# Variants of a minibinder against the minor tail protein

The target was the minor tail protein.

Target sequence: MAGATDAFKLAIVTAIGQQGALISLHSTDPGTTGANEISGGSYARKTTTWGAAAIISGGADNGKARIVGSTQQFNVPGGVAVNFYSVRKADGTFLYSRPLTPGATLNGDGVIDVTPEHIYDLSA

Starting binder sequence: GEIEVFDPKKIYGKLNITISGKEQLKVIYLKEKEGYVFVWKDGSVAVLKPDGTLSIGPPSDDPKESLKRFVKNEVTKEELEEIIKLVEEILKKL

Modelled complex:
Amino acid sequence: MAGATDAFKLAIVTAIGQQGALISLHSTDPGTTGANEISGGSYARKTTTWGAAAIISGGADNGKARIVGSTQQFNVPGGVAVNFYSVRKADGTFLYSRPLTPGATLNGDGVIDVTPEHIYDLSA
Amino acid sequence: GEIEVFDPKKIYGKLNITISGKEQLKVIYLKEKEGYVFVWKDGSVAVLKPDGTLSIGPPSDDPKESLKRFVKNEVTKEELEEIIKLVEEILKKL
């Protein structure tokens, strides 16, 4: 089957993780600028630690490379929608975003845990 | 531990959260852990822990793998195996 080597896929997803680890939460699509970041209460951006890249075994993502960041706990004010997260450089520069599925709105101040990830597929 | 499966509408107001934009398939209550696992038709998963923390994450095309990713560290190994079995049963019916 045509595709990329495991070593290449692992290198690419590792390089994506190396671009940044600062996570922000957003109410709506951050676009290409990192717009719509939530604010208020004790909310603050959190830094994830990317684990080692691995090839997924089994399921719909079989053979793809994945890197997973450590789960980050965010304080979120009540009434604030959380629908996306963004990954940023340490200096705050926006890099990219991912939707959260599901998104959620808490009715009072609370905590949302997010485990960031990247899955890379060259087969397409 | 004991597992209880709900129609989402029966617990919606009880959990004091609004979950965005999705038709839920099942809510799984883990009685001994006092936690809730939400599973949607599109593979989305959320976990409401007993301390009130809500765990959510990026989309996946594989609901079983989404479940493993989101609940693996939040529940016991026995509970994870039971939840995986329930997801497999749900998938067979779809």

All structures and binding outcomes reported here were computed, not measured.

## 1. I19L and G35I

In the starting binder, the first template, Ile19 lay against target Pro102, while Gly35 had no stable target contact. Against this baseline, the edits raised predicted affinity, and both were carried forward. Leu19 now met target Ala104, while Ile35 formed no lasting contact. Leucine may fit the target strand better, although an indirect contribution from Ile35 could not be excluded.

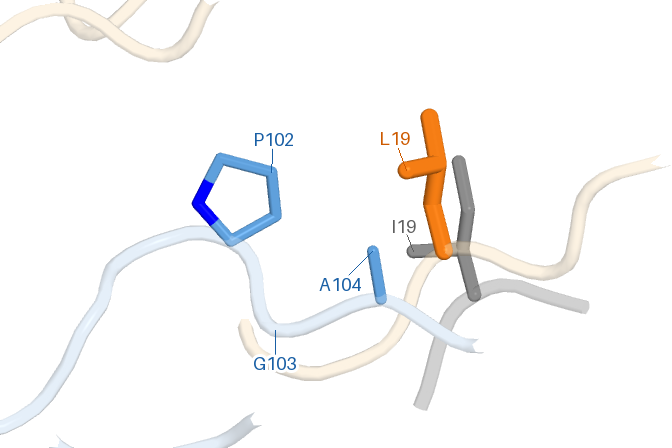
I19L near target Pro102 and Ala104, with the old side chain gray, the new one orange and target residues blue. Dashes in these pictures mark polar contacts in a single prediction; the text follows the consensus of the predictions, so the two can differ.

## 2. L19M and S60E

Binder Leu19 touched target Ala104, and loop residue Ser60 hydrogen-bonded to target Arg66 and Glu117. The edits severely compromised predicted affinity and were dropped. No reliable complex emerged, but repulsion between Glu60 and target Glu117 may have contributed.

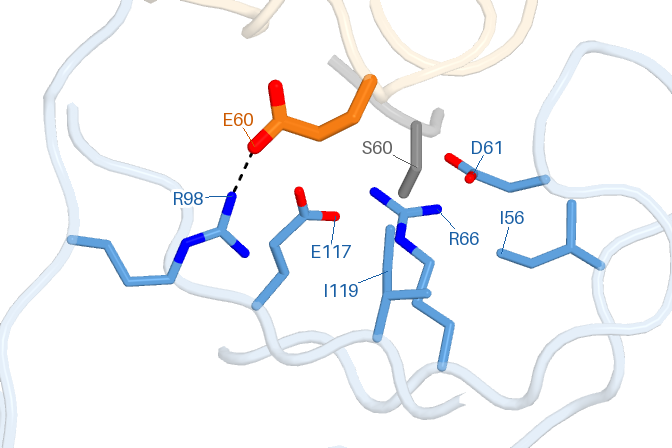
S60E near target Asp61, Arg66 and Glu117.

## 3. S20R and R69N

Binder Ser20 hydrogen-bonded to target Asn83 and Gly103, and helix residue Arg69 touched target Thr115. The edited sequence was predicted to bind far more loosely, so the template stayed. Its placement was uncertain; arginine may be too large for the strand position that serine occupied.

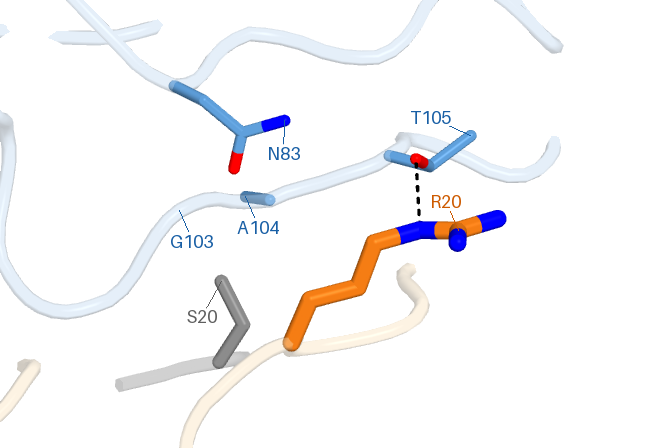
S20R near target Asn83 and Gly103.

## 4. I56V and S60W

Binder Ile56 rested against target Leu100 and Pro102, while Ser60 hydrogen-bonded to target Arg66 and Glu117. The computed effect on binding was a large reduction, and the template was kept. Val56 retained those neighbors, while Trp60 met target Glu117 and Ile119 but not Arg66. Binder Asp61 also lost its salt bridge to that arginine, so disturbed polar contacts may have added to the cost of a smaller hydrophobic side chain at 56.

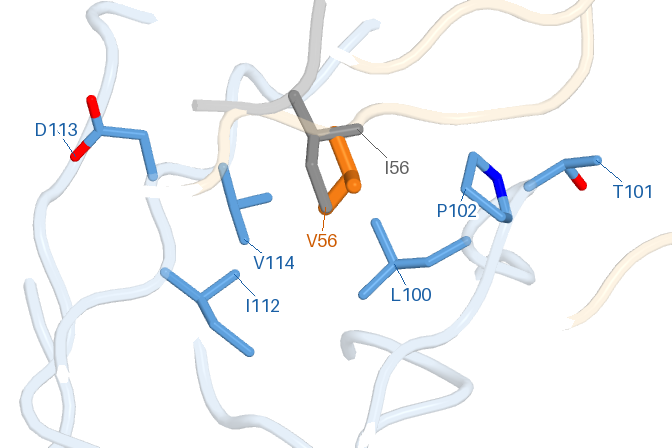
I56V near target Leu100, Pro102 and Ile112.

## 5. I17Y and L54F

Binder Ile17 touched target Leu106, and Leu54 paired its backbone with target Val111 and Asp113. The edits were expected to weaken binding greatly and were discarded. These contacts persisted, and Phe54 also reached target Ala104, so the contacts did not explain the decline.

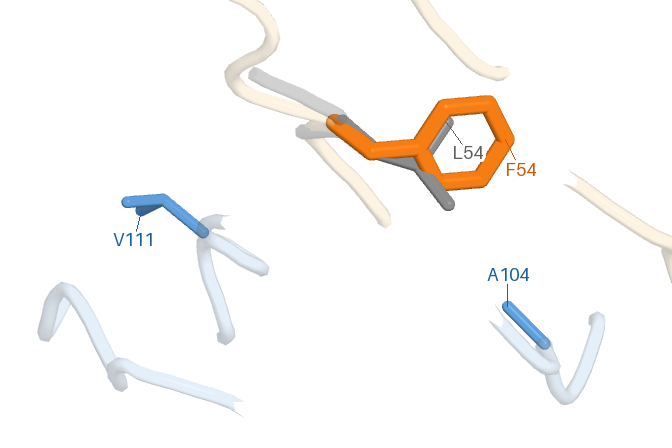
L54F near target Ala104 and Val111.

## 6. A46G and R69E

Binder Ala46 sat against target Pro102, and Arg69 against target Thr115. Per the model, the edits probably impaired recognition severely, and neither was kept. No dependable pose was obtained. Glycine may have loosened the binder strand while removing a methyl group from beside the proline.

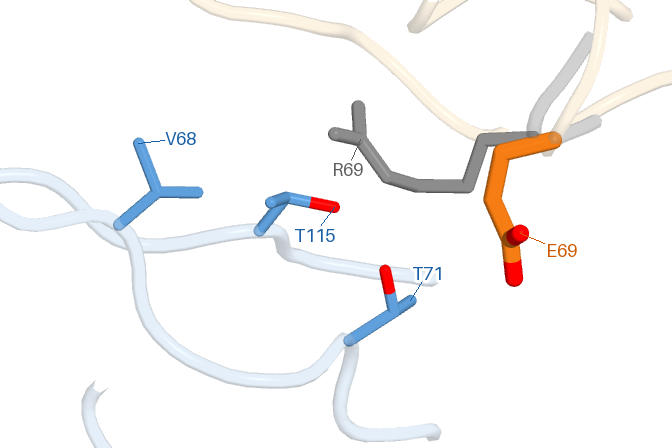
R69E laid onto the template's pose, near target Val68 and Thr115.

## 7. P50K and R69L

Binder loop residue Pro50 had no stable target contact, while Arg69 touched target Thr115. Relative to the template, the edits raised predicted affinity, and this variant became the new template.

Lys50 made no lasting contact, and Leu69 only grazed target Arg66, Val68 and Thr115. Elsewhere, binder Ser44 gained a hydrogen bond to target Thr101, and Lys49 a salt bridge to target Asp113. Replacing a positive charge near target Arg66 with a nonpolar group may have helped, but neither edit was tested alone.

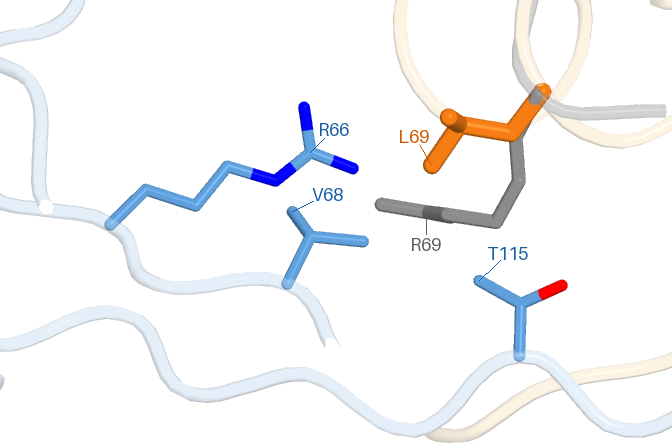
R69L near target Arg66, Val68 and Thr115, with the old binder laid onto the new pose.

## 8. G57N and D61S

Binder Gly57 formed a backbone hydrogen bond with target Thr101, and binder Asp61 touched the target's own Asp61. The edits sharply compromised predicted affinity and were dropped. Asn57 kept the backbone bond, while Ser61 had no stable contact. Removing a like-charge pairing might have been expected to help; the loop may instead depend on backbone angles that glycine adopts most easily.

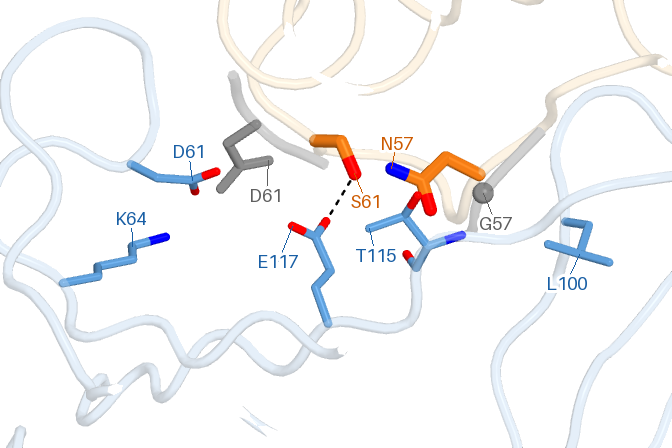
G57N and D61S near target Asp61, Leu100 and Thr115.

## 9. G57D and S60K

Binder Gly57 bonded to the backbone of target Thr101, while Ser60 only brushed target Asp61 and Glu117. The variant bound more loosely in the model and was not kept. Asp57 preserved the backbone bond, and Lys60 formed a salt bridge with target Glu117. Losing glycine may have outweighed that gain.

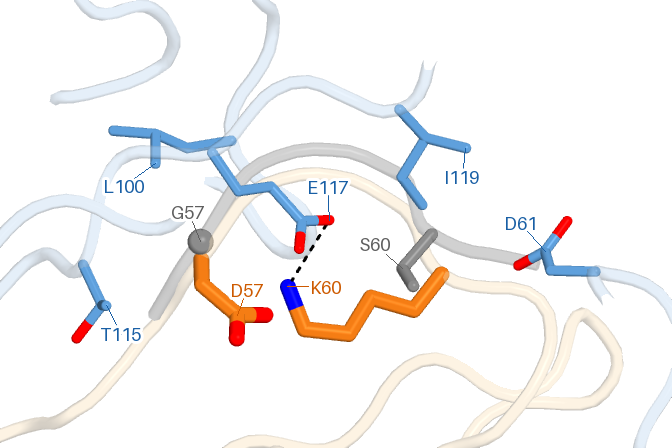
G57D and S60K near target Leu100, Thr115 and Glu117.

## 10. D61N and E65I

Binder Asp61 touched target Asp61, and helix residue Glu65 formed a salt bridge with target Arg66. The predicted effect on binding was a large reduction, leaving the template unchanged. Asn61 grazed target Ala60 and Asp61. Ile65 lay against target Arg66 but could not balance its charge, a plausible part of the loss.

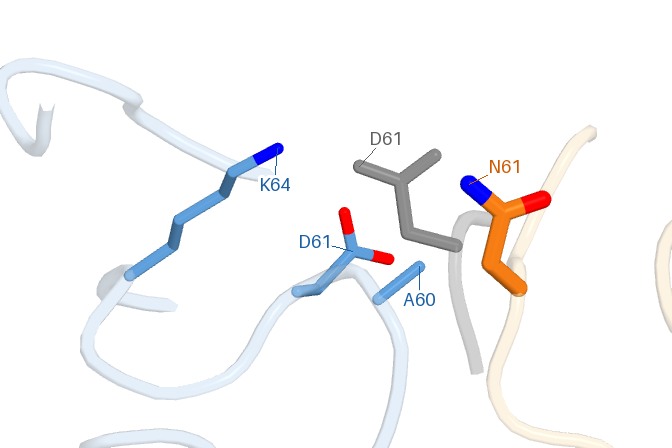
D61N near target Ala60, Asp61 and Lys64.

## 11. E65D and L69F

Binder Glu65 paired with target Arg66, and Leu69 lightly touched target Arg66, Val68 and Thr115. The edits were expected to weaken binding and were set aside. Asp65 kept the salt bridge, and Phe69 settled against target Val68 and Thr115, so the contacts offered no clear cause.

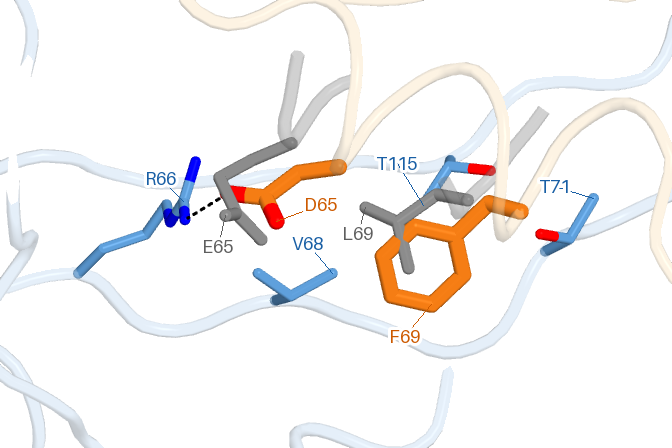
L69F and E65D near target Arg66, Val68 and Thr115.

## 12. L54F and P58E

Binder Leu54 paired with the backbone of target Val111 and Asp113, and Pro58 nestled against target Tyr85, Arg98 and Glu117. Per the model, the edits probably impaired recognition greatly, and the template stood. The complex could not be placed reliably. Glu58 may have been repelled by target Glu117, though L54F had also appeared in a much weaker variant.

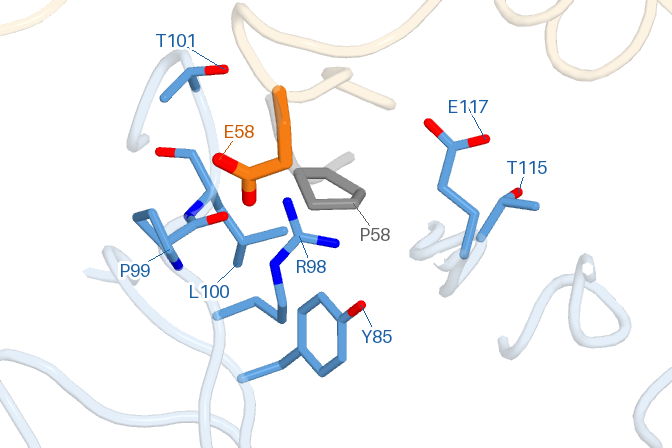
P58E laid onto the template's pose, near target Tyr85, Arg98 and Glu117.

## 13. L19D and L54V

Binder Leu19 covered target Pro102 and Ala104, and Leu54 paired with target Val111 and Asp113. Compared with the template, the edits lowered predicted affinity steeply and were discarded. Val54 kept its backbone bonds and touched target Leu106, but Asp19 lost stable contact, and neighboring Ser20 lost its bonds to target Gly103. A charge facing this nonpolar patch probably disrupted the strand pairing.

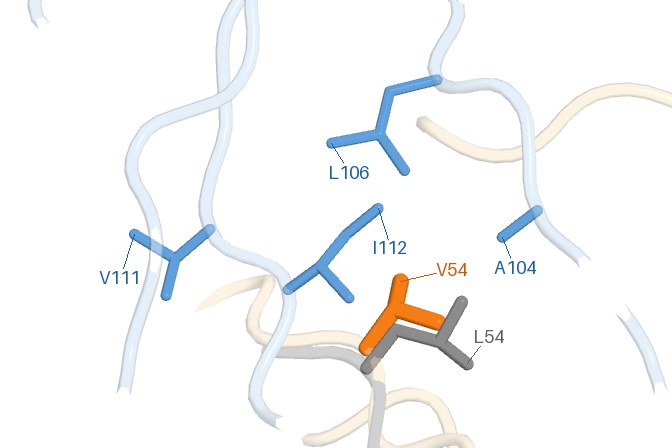
L54V near target Leu106, Val111 and Ile112.

## 14. I56N and P59W

Binder Ile56 contacted target Leu100, Pro102 and Ile112, while Pro59 rested on target Pro99 and Thr101. The edits heavily compromised predicted affinity and were dropped. No trustworthy pose resulted. Polar asparagine probably suited the hydrophobic patch poorly, and tryptophan may have crowded the loop.

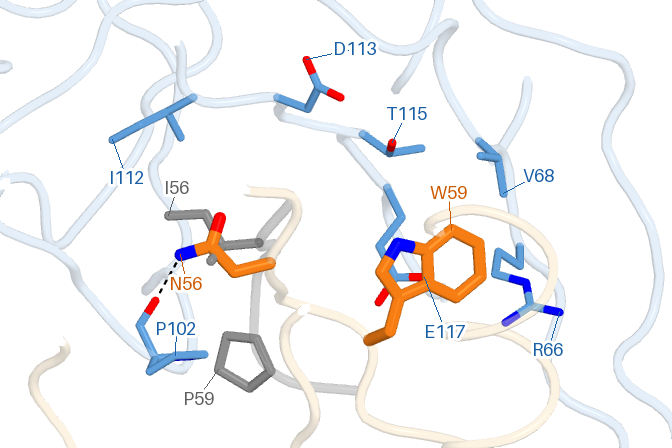
I56N and P59W with target Pro102, Ile112 and Glu117.

## 15. S20K and W40Y

Binder Ser20 hydrogen-bonded to target Asn83 and Gly103, and Trp40 lay against target Pro102. The edited sequence was predicted to bind much more loosely and was not retained. Its pose was unresolved. As with arginine, a long side chain at 20 may not fit, although the smaller ring at 40 could also have mattered.

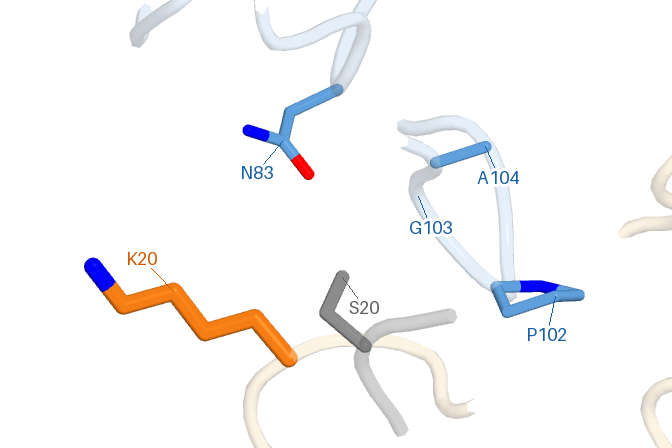
S20K laid onto the template's pose, near target Asn83 and Gly103.

## 16. S60Y and E65T

Binder Ser60 brushed target Asp61 and Glu117, and Glu65 paired with target Arg66. The computed effect on binding was a reduction, so the template remained. Tyr60 lay against target Asp61, Glu117 and Ile119, while Thr65 scarcely reached target Arg66. The added packing apparently did not offset the lost salt bridge.

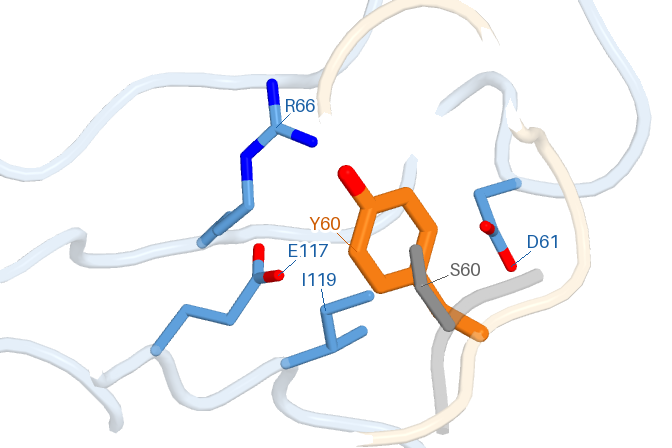
S60Y near target Asp61, Glu117 and Ile119.

## 17. N16S and I56K

Binder Asn16 shared a backbone hydrogen bond with target Asn107, and Ile56 contacted target Leu100, Pro102 and Ile112. The edits were expected to weaken binding severely and were discarded. No reliable complex was predicted, plausibly because burying lysine among nonpolar residues is costly.

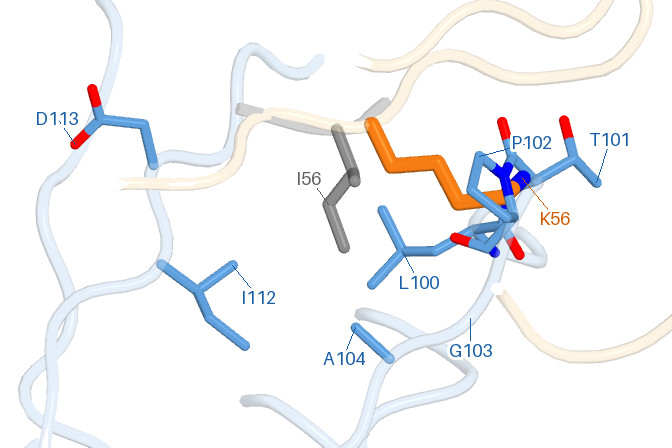
I56K laid onto the template's pose, near target Leu100, Pro102 and Ile112.

## 18. T53Y and P59F

Binder Thr53 touched target Val111 and Asp113, and Pro59 touched target Pro99 and Thr101. Per the model, the edits probably impaired recognition greatly, and neither was kept. Tyr53 exchanged target Asp113 for Gln73, Phe59 lost target Pro99, and binder Ser55 lost its hydrogen bond to target Asp113. The bulky rings may have disturbed the fit of this strand and loop.

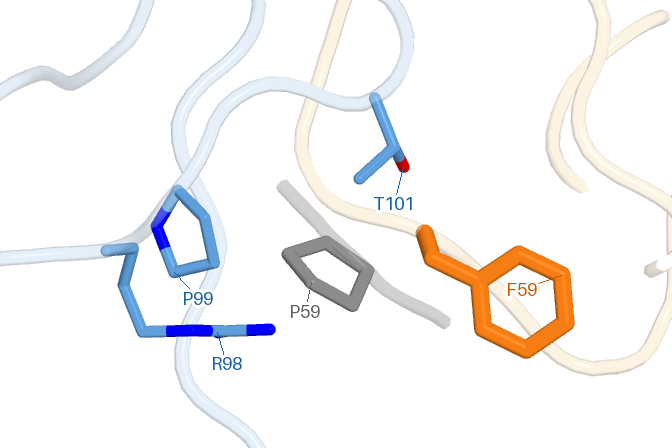
P59F near target Arg98, Pro99 and Thr101.

## 19. L54N and P58W

Binder Leu54 paired with target Val111 and Asp113, and Pro58 sat against target Tyr85, Arg98 and Glu117. With the template as baseline, the edits greatly lowered predicted affinity and were dropped. The binding mode was uncertain. Asparagine may have destabilized the strand, and tryptophan may have exceeded the space available to proline.

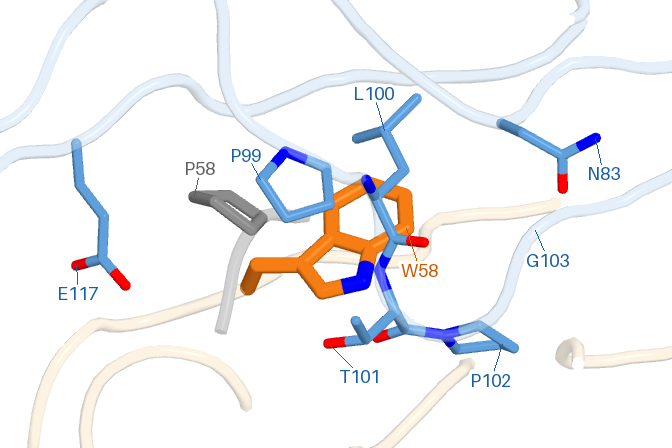
P58W laid onto the template's pose, near target Pro99, Leu100 and Glu117.

## The best design and what the predictions favor

Variant 7, carrying I19L, G35I, P50K and R69L, ranked highest and was predicted to bind far better than the start, with a confidently modelled interface.

Final binder sequence: GEIEVFDPKKIYGKLNITLSGKEQLKVIYLKEKEIYVFVWKDGSVAVLKKDGTLSIGPPSDDPKESLKLFVKNEVTKEELEEIIKLVEEILKKL

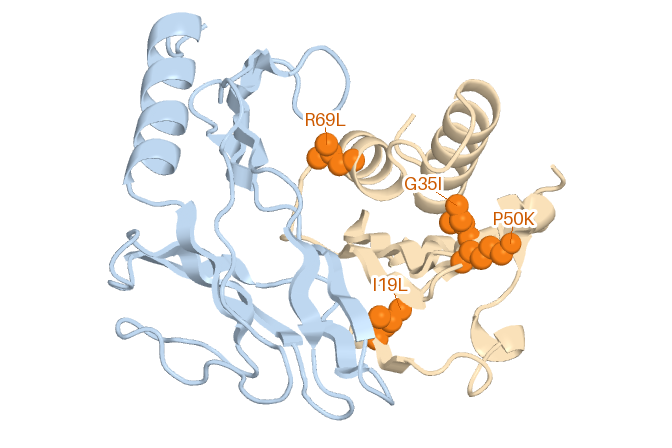
The final complex, with the target pale blue, the binder pale orange and side chains that differ from the start as orange spheres.

The predictions favor a binder that pairs backbones with the target along two stretches: binder residues 16, 18 and 20 with target Asn107, Thr105 and Gly103, and binder residues 54 and 56 with target Val111 and Asp113. Between them, binder Leu19, Trp40, Ala46 and Ile56 supply nonpolar cover around target Pro102.

Because edits came in pairs, individual preferences remain inferences. On the binder, the predictions favor small, polar Ser20, leucine at 54, and a compact Gly57–Pro58–Pro59 loop followed by Ser60 and Asp61. They also favor Lys49 opposite target Asp113, Glu65 opposite target Arg66, and a medium-sized nonpolar residue at 69. They disfavor charge at 19, polar or charged residues at 56, long basic residues at 20, and aromatic rings at 53, 54 or 58–60, even where a ring adds contacts.